Q: What are the two sequences?

A: The target is the excreted virulence factor EspC from Streptomyces sp. Ag109_O5-10: MDMSSREIRMPLGEIVAVLQDLNEFVVSLDRLGSRQAAGTADEHTVVKFIADWDVARRLARARHVISVALDAQLSEEDNAEIDALCDQGHFYGTDGATSPSTDQSG

The starting binder is an antibody Fv, numbered sequentially along each chain: VH: EVKLVESGGGLVKLGGSLKLSCAASGFTFNAYAMSWVRQTPEKRLELVAAISKNGKETYYPDTVKGLFTISRDNAKNTLYLQMSRLKSEDTALYYCTRNKPFFGGIGVLAYWGQGTSVTVSS VL: DIVLTQSTSSLSASLGDRVTITCRASQDGVEYQSWYQQRPDGTVKLLIYYATVLKSGVPSRFSGSGSGTDYSLTITNLEQEDIATYFCQQSGLNFKATFGGGTKLEIK

Modelled complex:
């Protein structure tokens, strides 16, 4: 599939809802990073933010909104190809995972 | 046309073992996560195993963890379920299923086979 | 674990009727909600996924609705081929999936 020539339509209200969540997380994480550098936050503070702001579920909802649009407008084969591209990520875990800055894709 | 054909079911004694197979055709097999779902005699549906498209990640509910093993042979377009130390509660109709794309196709089972029957007797 | 309850286990209706089958989750955390049709011969098909999206090839007289903990499947203009058992299903952010107990639909 040629990604550069394909367009996906999404309701503006859904796009804005996703942007609001993303902006809240970006700004909050930037502020937490500044607090850690200043010594006024630690790893427990970050874990509490993720839990209290329901970050994991809200990110999953944002991902779902995009997935629904792709599912409605692309073939099953095209969606399987996109899924394979998304699998190329550097997924964090307790075992074997490396950060993107040290992981060599391949 | 997507086609999933289960085989290997039958009558087996308590504590016995059985390996189910699912032959897949009509789609690019290694592009999709796959699952096994069973239907008990009480007609309840239960997910018993799931496997990622490359076979490296698996899921089992606690009821069968350590007893069932899901695997796939992407060269043969075949999904497997190895069942061990079978109990009467494992009596069911076992369906092979293909998950939808995206994020392992978690929880959305787009295509189902006809099922293969497993009866565990004393 | 999230338990799905289909409060009606059996339902009788006439050809041409509109029926609604309900499904309730025991708690929040439902991310992907689906409906499956199991025909009397055991054939199972996905009807609705993402709570409201009709799978390709499914008649438009089927529709899904709901969010959070409350979901419904509506069938309008019932036909003989709609004799089946209908299962709701949910999953969260992982492979873990659970099913409701089913609602058997008969045409009287």
């Amino acid at each position: 599939m040629d990604m550069s020539s394909r367009e996906i339509r999404m309701p503006l209200g859904e796009i804005v809802a996703v942007l609001q969540d993303l902006n809240e997380f970006v700004v909050s994480l930037d502020r937490l990073g500044s607090r850690q550098a200043a010594g006024t936050a630690d790893e427990h503070t970050v874990v509490k933010f993720i839990a209290d702001w329901d970050v994991a579920r809200r990110l999953a909802r944002a991902r779902h909104v995009i997935s629904v649009a792709l599912d409605a407008q692309l073939s099953e084969e095209d969606n399987a190809e996109i899924d394979a591209l998304c699998d190329q990520g550097h997924f964090y875990g307790t075992d074997g995972a490396t950060s993107p800055s040290t992981d060599q894709s391949g | 046309e997507v086609k999933l054909v289960e085989s290997g079911g039958g009558l087996v004694k308590l504590g016995g073992s059985l390996k189910l197979s699912c032959a897949a055709s009509g789609f690019t097999f290694n592009a999709y996560a796959m699952s096994w779902v069973r239907q008990t005699p009480e007609k309840r549906l239960e997910l018993v195993a799931a496997i990622s498209k490359n076979g490296k990640e698996t899921y089992y509910p606690d009821t069968v963890k350590g007893l069932f093993t899901i695997s796939r042979d992407n060269a043969k377009n075949t999904l497997y379920l190895q069942m061990s130390r079978l109990k009467s509660e494992d009596t069911a109709l076992y369906y092979c299923t293909r998950n939808k794309p995206f994020f392992g196709g978690i929880g959305v089972l787009a295509y189902w086979g006809q099922g293969t029957s497993v009866t565990v007797s004393s | 674990d999230i338990v799905l309850t289909q409060s009606t286990s059996s339902l009788s209706a006439s050809l041409g009727d509109r029926v609604t089958i309900t499904c309730r989750a025991s708690q929040d955390g439902v991310e992907y909600q689906s409906w499956y049709q199991q025909r009397p011969d055991g054939t199972v098909k996905l009807l609705i996924y993402y709570a409201t999206v009709l799978k390709s090839g499914v008649p438009s007289r089927f529709s899904g609705s709901g969010s959070g903990t409350d979901y419904s499947l509506t069938i309008t203009n019932l036909e003989q081929e709609d004799i089946a058992t209908y299962f709701c299903q949910q999953s969260g952010l992982n492979f873990k999936a659970t099913f409701g107990g089913g609602t058997k639909l008969e045409i009287k």

Q: Where is the site?

A: It is mostly helical, spanning roughly target Ala56 to Asp87. The light chain faces an arginine-rich stretch and reaches Asp71, while the heavy chain mainly faces the acidic stretch from there on. All structures and outcomes here are computer predictions, not measurements. Each round alters the parent, the best design so far.

Q: Round one makes heavy-chain Glu57→Arg in CDR-H2 and Val108→Leu in CDR-H3. Neither old residue steadily touches the target. What happens?

A: The design is predicted to bind better and becomes the parent. Heavy-chain Arg57 grazes target Asp87 and Phe91, while Leu108 makes no steady contact. A positive charge plausibly suits this acidic region, though the two changes are not separated.

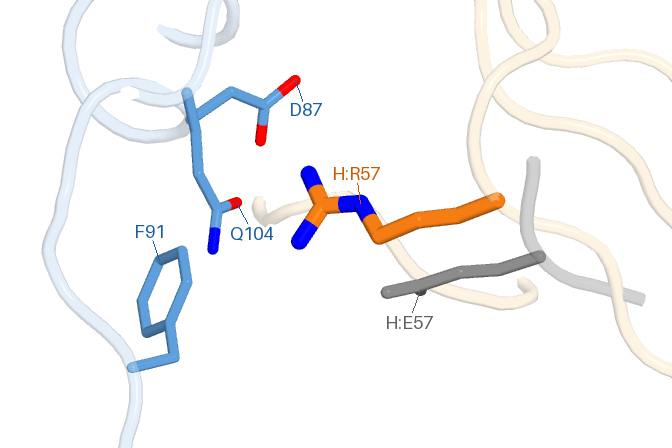
Heavy-chain Glu57→Arg near target Asp87, Phe91 and Gln104, with the old side chain gray, the new one orange and target residues blue. These views use one predicted model apiece and draw its polar contacts as dashes; a bond that most other predictions lack is treated as absent in the text.

Q: Next come heavy-chain Gly104→Lys, at a position without steady contact, and light-chain Glu31→Trp in CDR-L1. Glu31 touches target Ala60 and His64 and salt-bridges to Arg63.

A: Predicted binding is sharply reduced, so the parent stays. Trp31 rests against target Arg57 and Ala60, Lys104 only brushes Asp83, and light-chain Asp28 loses its salt bridge to target Arg57. Either larger side chain may crowd its loop.

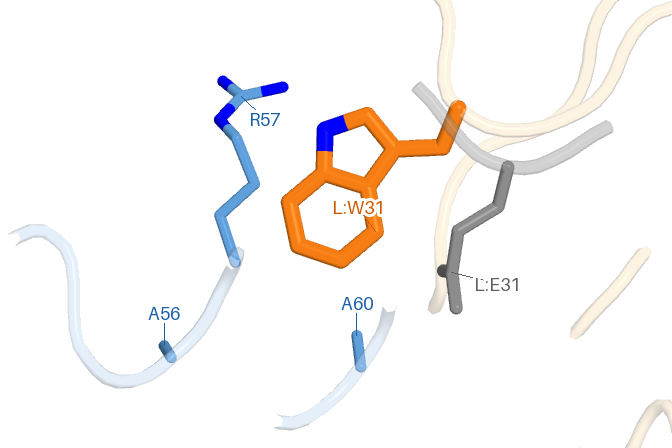
Light-chain Glu31→Trp, with the old binder laid onto the new pose, beside target Ala56, Arg57 and Ala60.

Q: What about light-chain Tyr49→Arg and Phe95→Trp? Framework Tyr49 lies against target Asp71 and hydrogen-bonds to it; Phe95 has no steady partner.

A: The pair is predicted to be harmful and is dropped. Arg49 forms a salt bridge with Asp71, Trp95 finds no partner, and heavy-chain Pro101 loses packing. Charge pairing may not make up for the tyrosine ring.

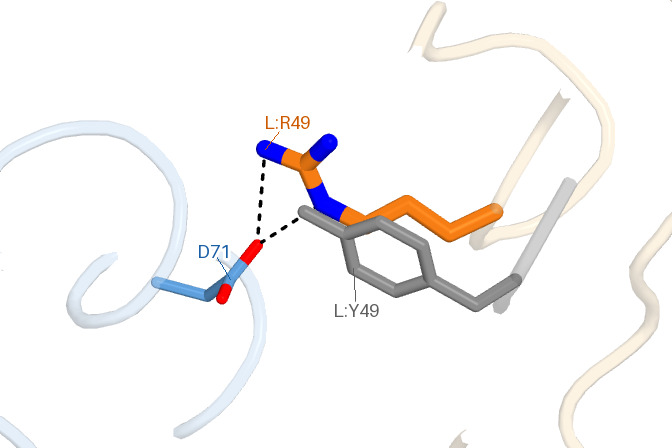
Light-chain Tyr49→Arg beside target Asp71.

Q: And light-chain Tyr49→Lys with Asp28→Ser? Asp28 forms salt bridges with target Arg57 and Arg61.

A: This design is predicted to bind worse and is set aside. Lys49 pairs with Asp71, while Ser28 keeps only a backbone hydrogen bond with target Arg57. Losing the ring, the negative charge or both could be responsible.

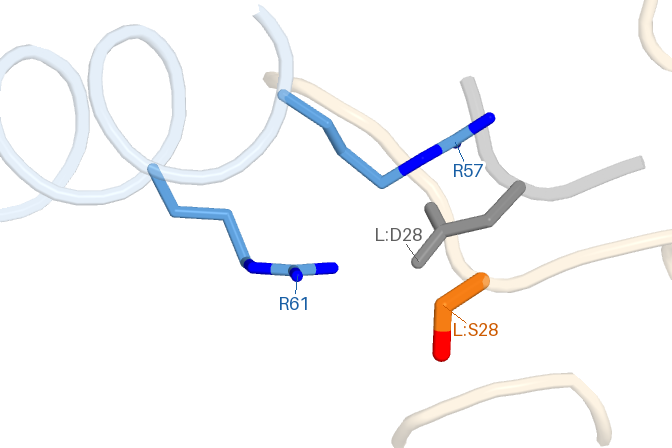
Light-chain Asp28→Ser with target Arg57 and Arg61.

Q: Round five tries light-chain Glu31→Gly, removing the side chain that pairs with target Arg63, and Gly92→Ile, where there is no steady contact.

A: Predicted binding is essentially unchanged, and the parent stands. Gly31 just reaches target His64, which light-chain Tyr32 now leans on, and Ile92 makes no steady contact. The Glu31 salt bridge appears dispensable.

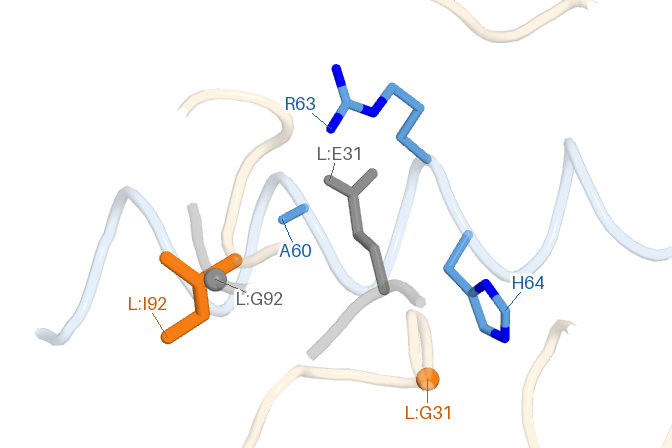
Light-chain Glu31→Gly and Gly92→Ile near target Ala60, Arg63 and His64.

Q: Suppose light-chain Asp28→Ser comes with Tyr50→Gln. This CDR-L2 tyrosine covers target His64, Val68 and Asp71.

A: Predicted binding is reduced, so neither is kept. Gln50 retains His64 and Val68 but not Asp71, and Ser28 hardly reaches target Arg57. Glutamine may offer too little surface, though the lost salt bridges could also explain it.

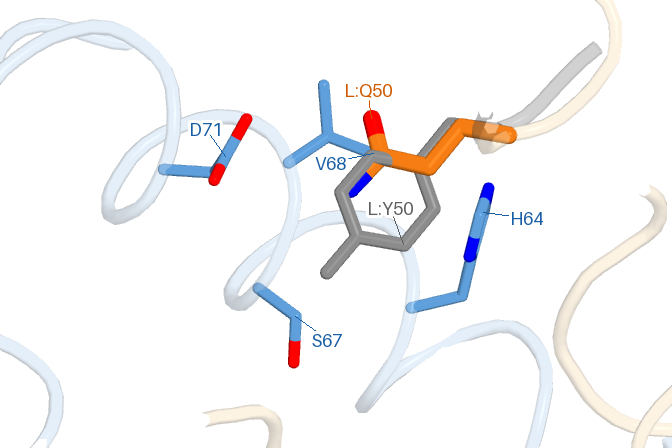
Light-chain Tyr50→Gln with target His64, Ser67, Val68 and Asp71.

Q: How do heavy-chain Arg98→Lys and Phe102→Met fare? In CDR-H3, Arg98 salt-bridges to target Glu76, and Phe102 contacts Leu70, Asn79 and Asp83.

A: They are predicted to be harmless but bring no clear gain, so the parent remains. Lys98 and Met102 only graze Glu76 and Asp83, respectively. Heavy-chain Phe103 takes over Leu70 and Asn79, which may compensate.

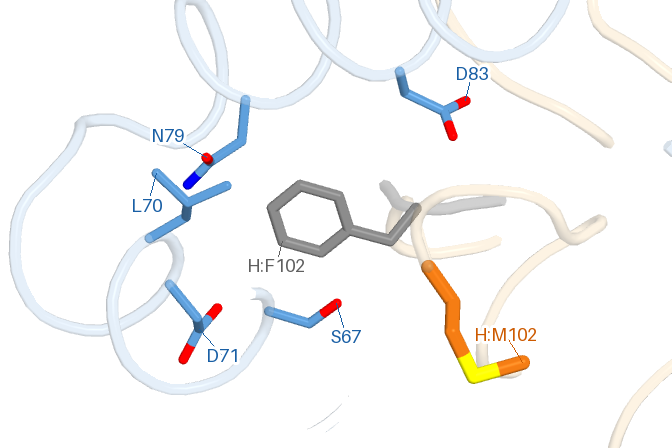
Heavy-chain Phe102→Met among target Ser67, Leu70, Asp71, Asn79 and Asp83.

Q: Round eight makes heavy-chain Pro101→Gly and Gly104→Val. Pro101 nestles against target Glu76, Asn79 and Ala80, while Gly104 has no steady partner.

A: The design is predicted to bind far worse and is discarded. No reliable pose emerges, so contacts cannot explain it. Losing proline may loosen the loop, and valine may forbid a backbone shape that glycine allows.

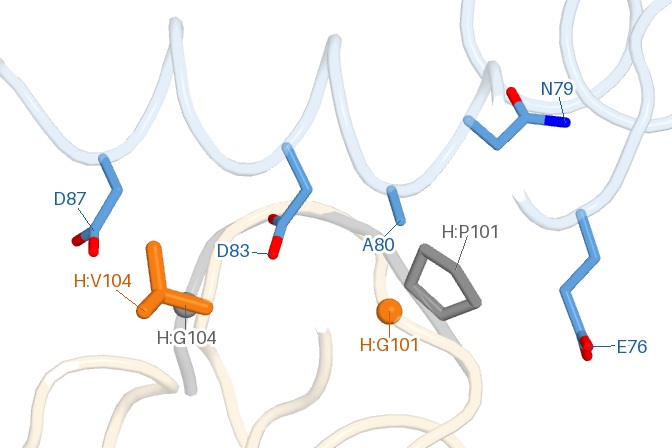
Heavy-chain Pro101→Gly and Gly104→Val, with target Glu76, Asn79, Ala80, Asp83 and Asp87.

Q: What of heavy-chain Tyr32→Ile and Arg98→Ile? Tyr32, in CDR-H1, hydrogen-bonds to target Glu76, Arg98's partner, and touches Ala80.

A: These are predicted to be harmful, and the parent holds. The pose shifts, and neither isoleucine keeps a steady contact, probably because neither offers a polar group to Glu76.

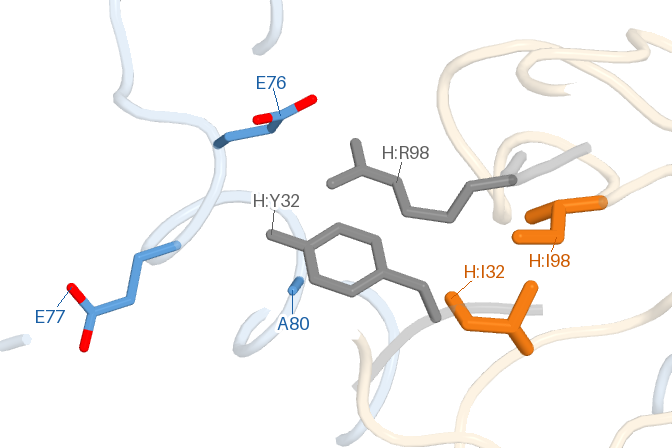
Heavy-chain Tyr32→Ile and Arg98→Ile, with target Glu76, Glu77 and Ala80.

Q: And heavy-chain Tyr32→Gly with Ala31→Ser, where the alanine just brushes target Ala80?

A: Predicted binding is greatly reduced, and both are dropped. The model cannot place the binder with confidence. Removing the ring over Glu76 and Ala80 seems the likelier cause.

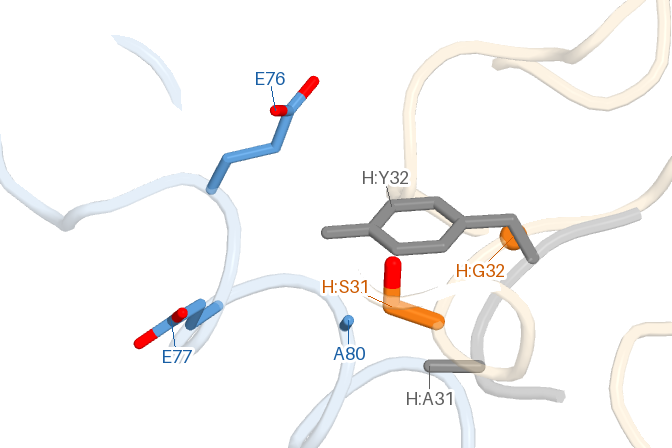
Heavy-chain Tyr32→Gly and Ala31→Ser, with target Glu76, Glu77 and Ala80.

Q: Round eleven changes both of those partners of target Glu76, with heavy-chain Tyr32→Lys and Arg98→Lys.

A: The result is predicted to bind much worse, has no dependable pose and is not kept. Lys98 is tolerated in round seven, so suspicion falls on position 32, where a positive charge apparently cannot replace tyrosine.

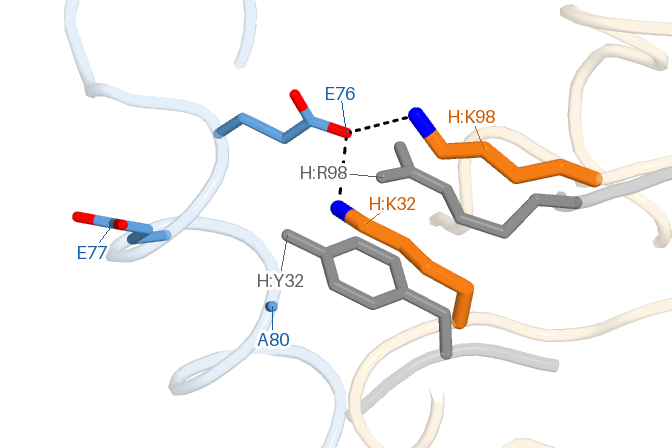
Heavy-chain Tyr32→Lys and Arg98→Lys, with target Glu76, Glu77 and Ala80.

Q: What about heavy-chain Tyr32→Trp, another aromatic over target Glu76 and Ala80, with Asn54→Gly, at a position lacking steady contact?

A: The pair is predicted to be very harmful, leaving the parent in place and the pose uncertain. Position 32 may need both tyrosine's size and its hydroxyl, though every replacement there comes with a second change.

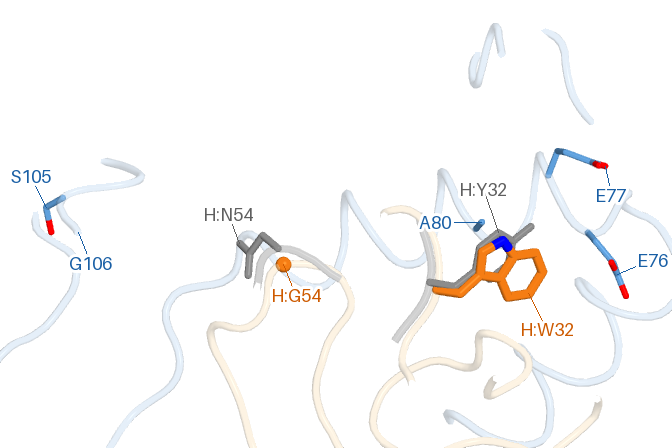
Heavy-chain Tyr32→Trp and Asn54→Gly, with target Glu76, Glu77, Ala80, Ser105 and Gly106.

Q: Round thirteen combines heavy-chain Phe103→His and light-chain Glu31→Gly. Phe103 lies against target Arg63 and Cys86, and Glu31 contacts Ala60, Arg63 and His64.

A: Predicted binding is improved, and both enter the parent. His103 hydrogen-bonds to target Ser67 and Asn79, packs against Leu70 and Ile82, and makes a backbone hydrogen bond with Asp83. Gly31 keeps a backbone hydrogen bond with His64. A small polar ring seems to suit this partly hydrophobic patch. Round five's neutral result with Gly31 points toward histidine, without isolating it.

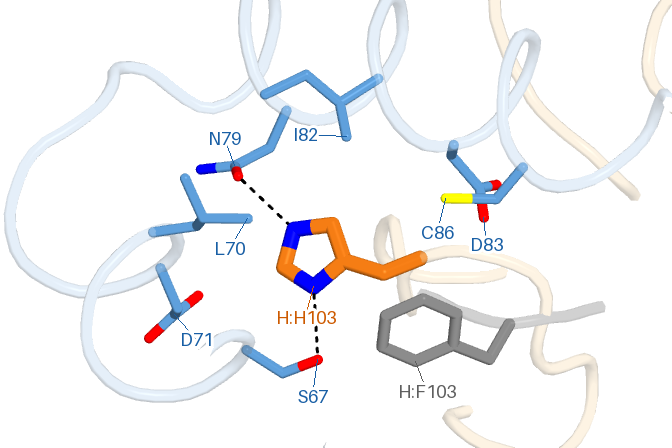
Heavy-chain Phe103→His among target Ser67, Leu70, Asp71, Asn79, Ile82, Asp83 and Cys86.

Q: Then come heavy-chain His103→Tyr, within that network, and Arg57→Glu. That arginine now salt-bridges to target Asp87 and touches Phe91.

A: This design is predicted to bind worse, so the parent is retained. Glu57 loses contact, perhaps repelled by Asp87. Tyr103 keeps much of the packing and the Asn79 hydrogen bond, but not the one to Ser67. Either loss could matter.

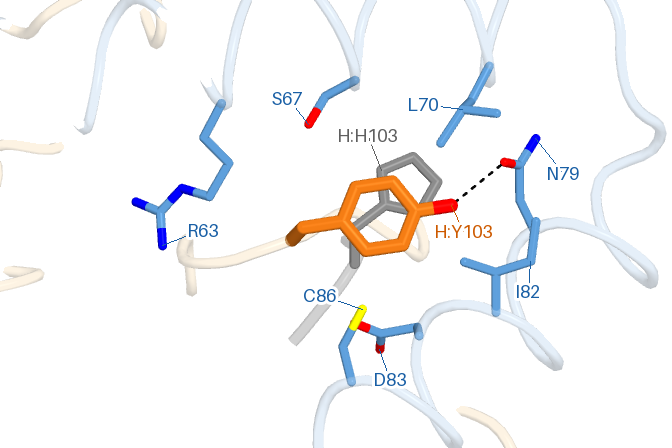
Heavy-chain His103→Tyr among target Arg63, Ser67, Leu70, Asn79, Ile82, Asp83 and Cys86.

Q: How about heavy-chain Phe102→Gln and Gly105→Asn? Both old residues now only skim target Asp83.

A: They are predicted to be helpful and are carried forward. Gln102 makes a backbone hydrogen bond with target Ser67, Asn105 grazes Arg63, and heavy-chain Pro101 trades Glu76 for Asp83. Polar residues may suit the loop once Phe102 has little packing to do, but these modest shifts only partly explain the gain.

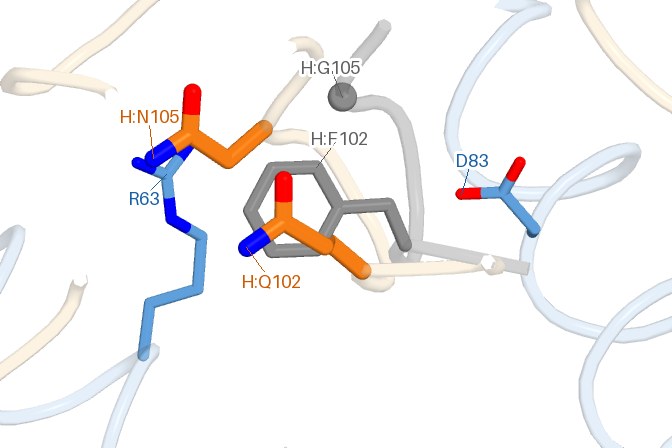
Heavy-chain Phe102→Gln and Gly105→Asn near target Arg63 and Asp83.

Q: Which design is best overall?

A: That last one, which has a confidently modelled interface and is predicted to bind far better than the start. It carries heavy-chain Glu57→Arg, Phe102→Gln, Phe103→His, Gly105→Asn and Val108→Leu, plus light-chain Glu31→Gly.

Its sequence is: VH: EVKLVESGGGLVKLGGSLKLSCAASGFTFNAYAMSWVRQTPEKRLELVAAISKNGKRTYYPDTVKGLFTISRDNAKNTLYLQMSRLKSEDTALYYCTRNKPQHGNIGLLAYWGQGTSVTVSS VL: DIVLTQSTSSLSASLGDRVTITCRASQDGVGYQSWYQQRPDGTVKLLIYYATVLKSGVPSRFSGSGSGTDYSLTITNLEQEDIATYFCQQSGLNFKATFGGGTKLEIK

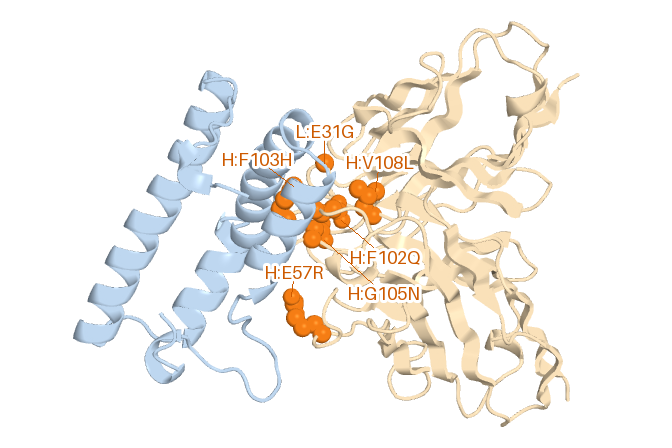
The whole final complex, with the target pale blue, the binder pale orange and side chains that differ from the start as orange spheres.

Q: What does this target want from a binder?

A: The predictions favor matched charges: heavy-chain Arg57, Arg98 and Lys100 against target Asp87, Glu76 and Asp71, and light-chain Asp28 against target Arg61. They favor tyrosines at heavy-chain 32, over Glu76 and Ala80, and at light-chain 49 and 50, around Asp71. In CDR-H3 they favor Pro101, Gly104 and a compact, hydrogen-bonding histidine at 103 between target Ser67 and Asn79, with polar residues accepted at 102 and 105.

With changes always paired, individual roles remain inferences. Still, the predictions argue against replacing those tyrosines, even with a complementary charge, adding bulk at heavy-chain 104, or placing an acid beside target Asp87.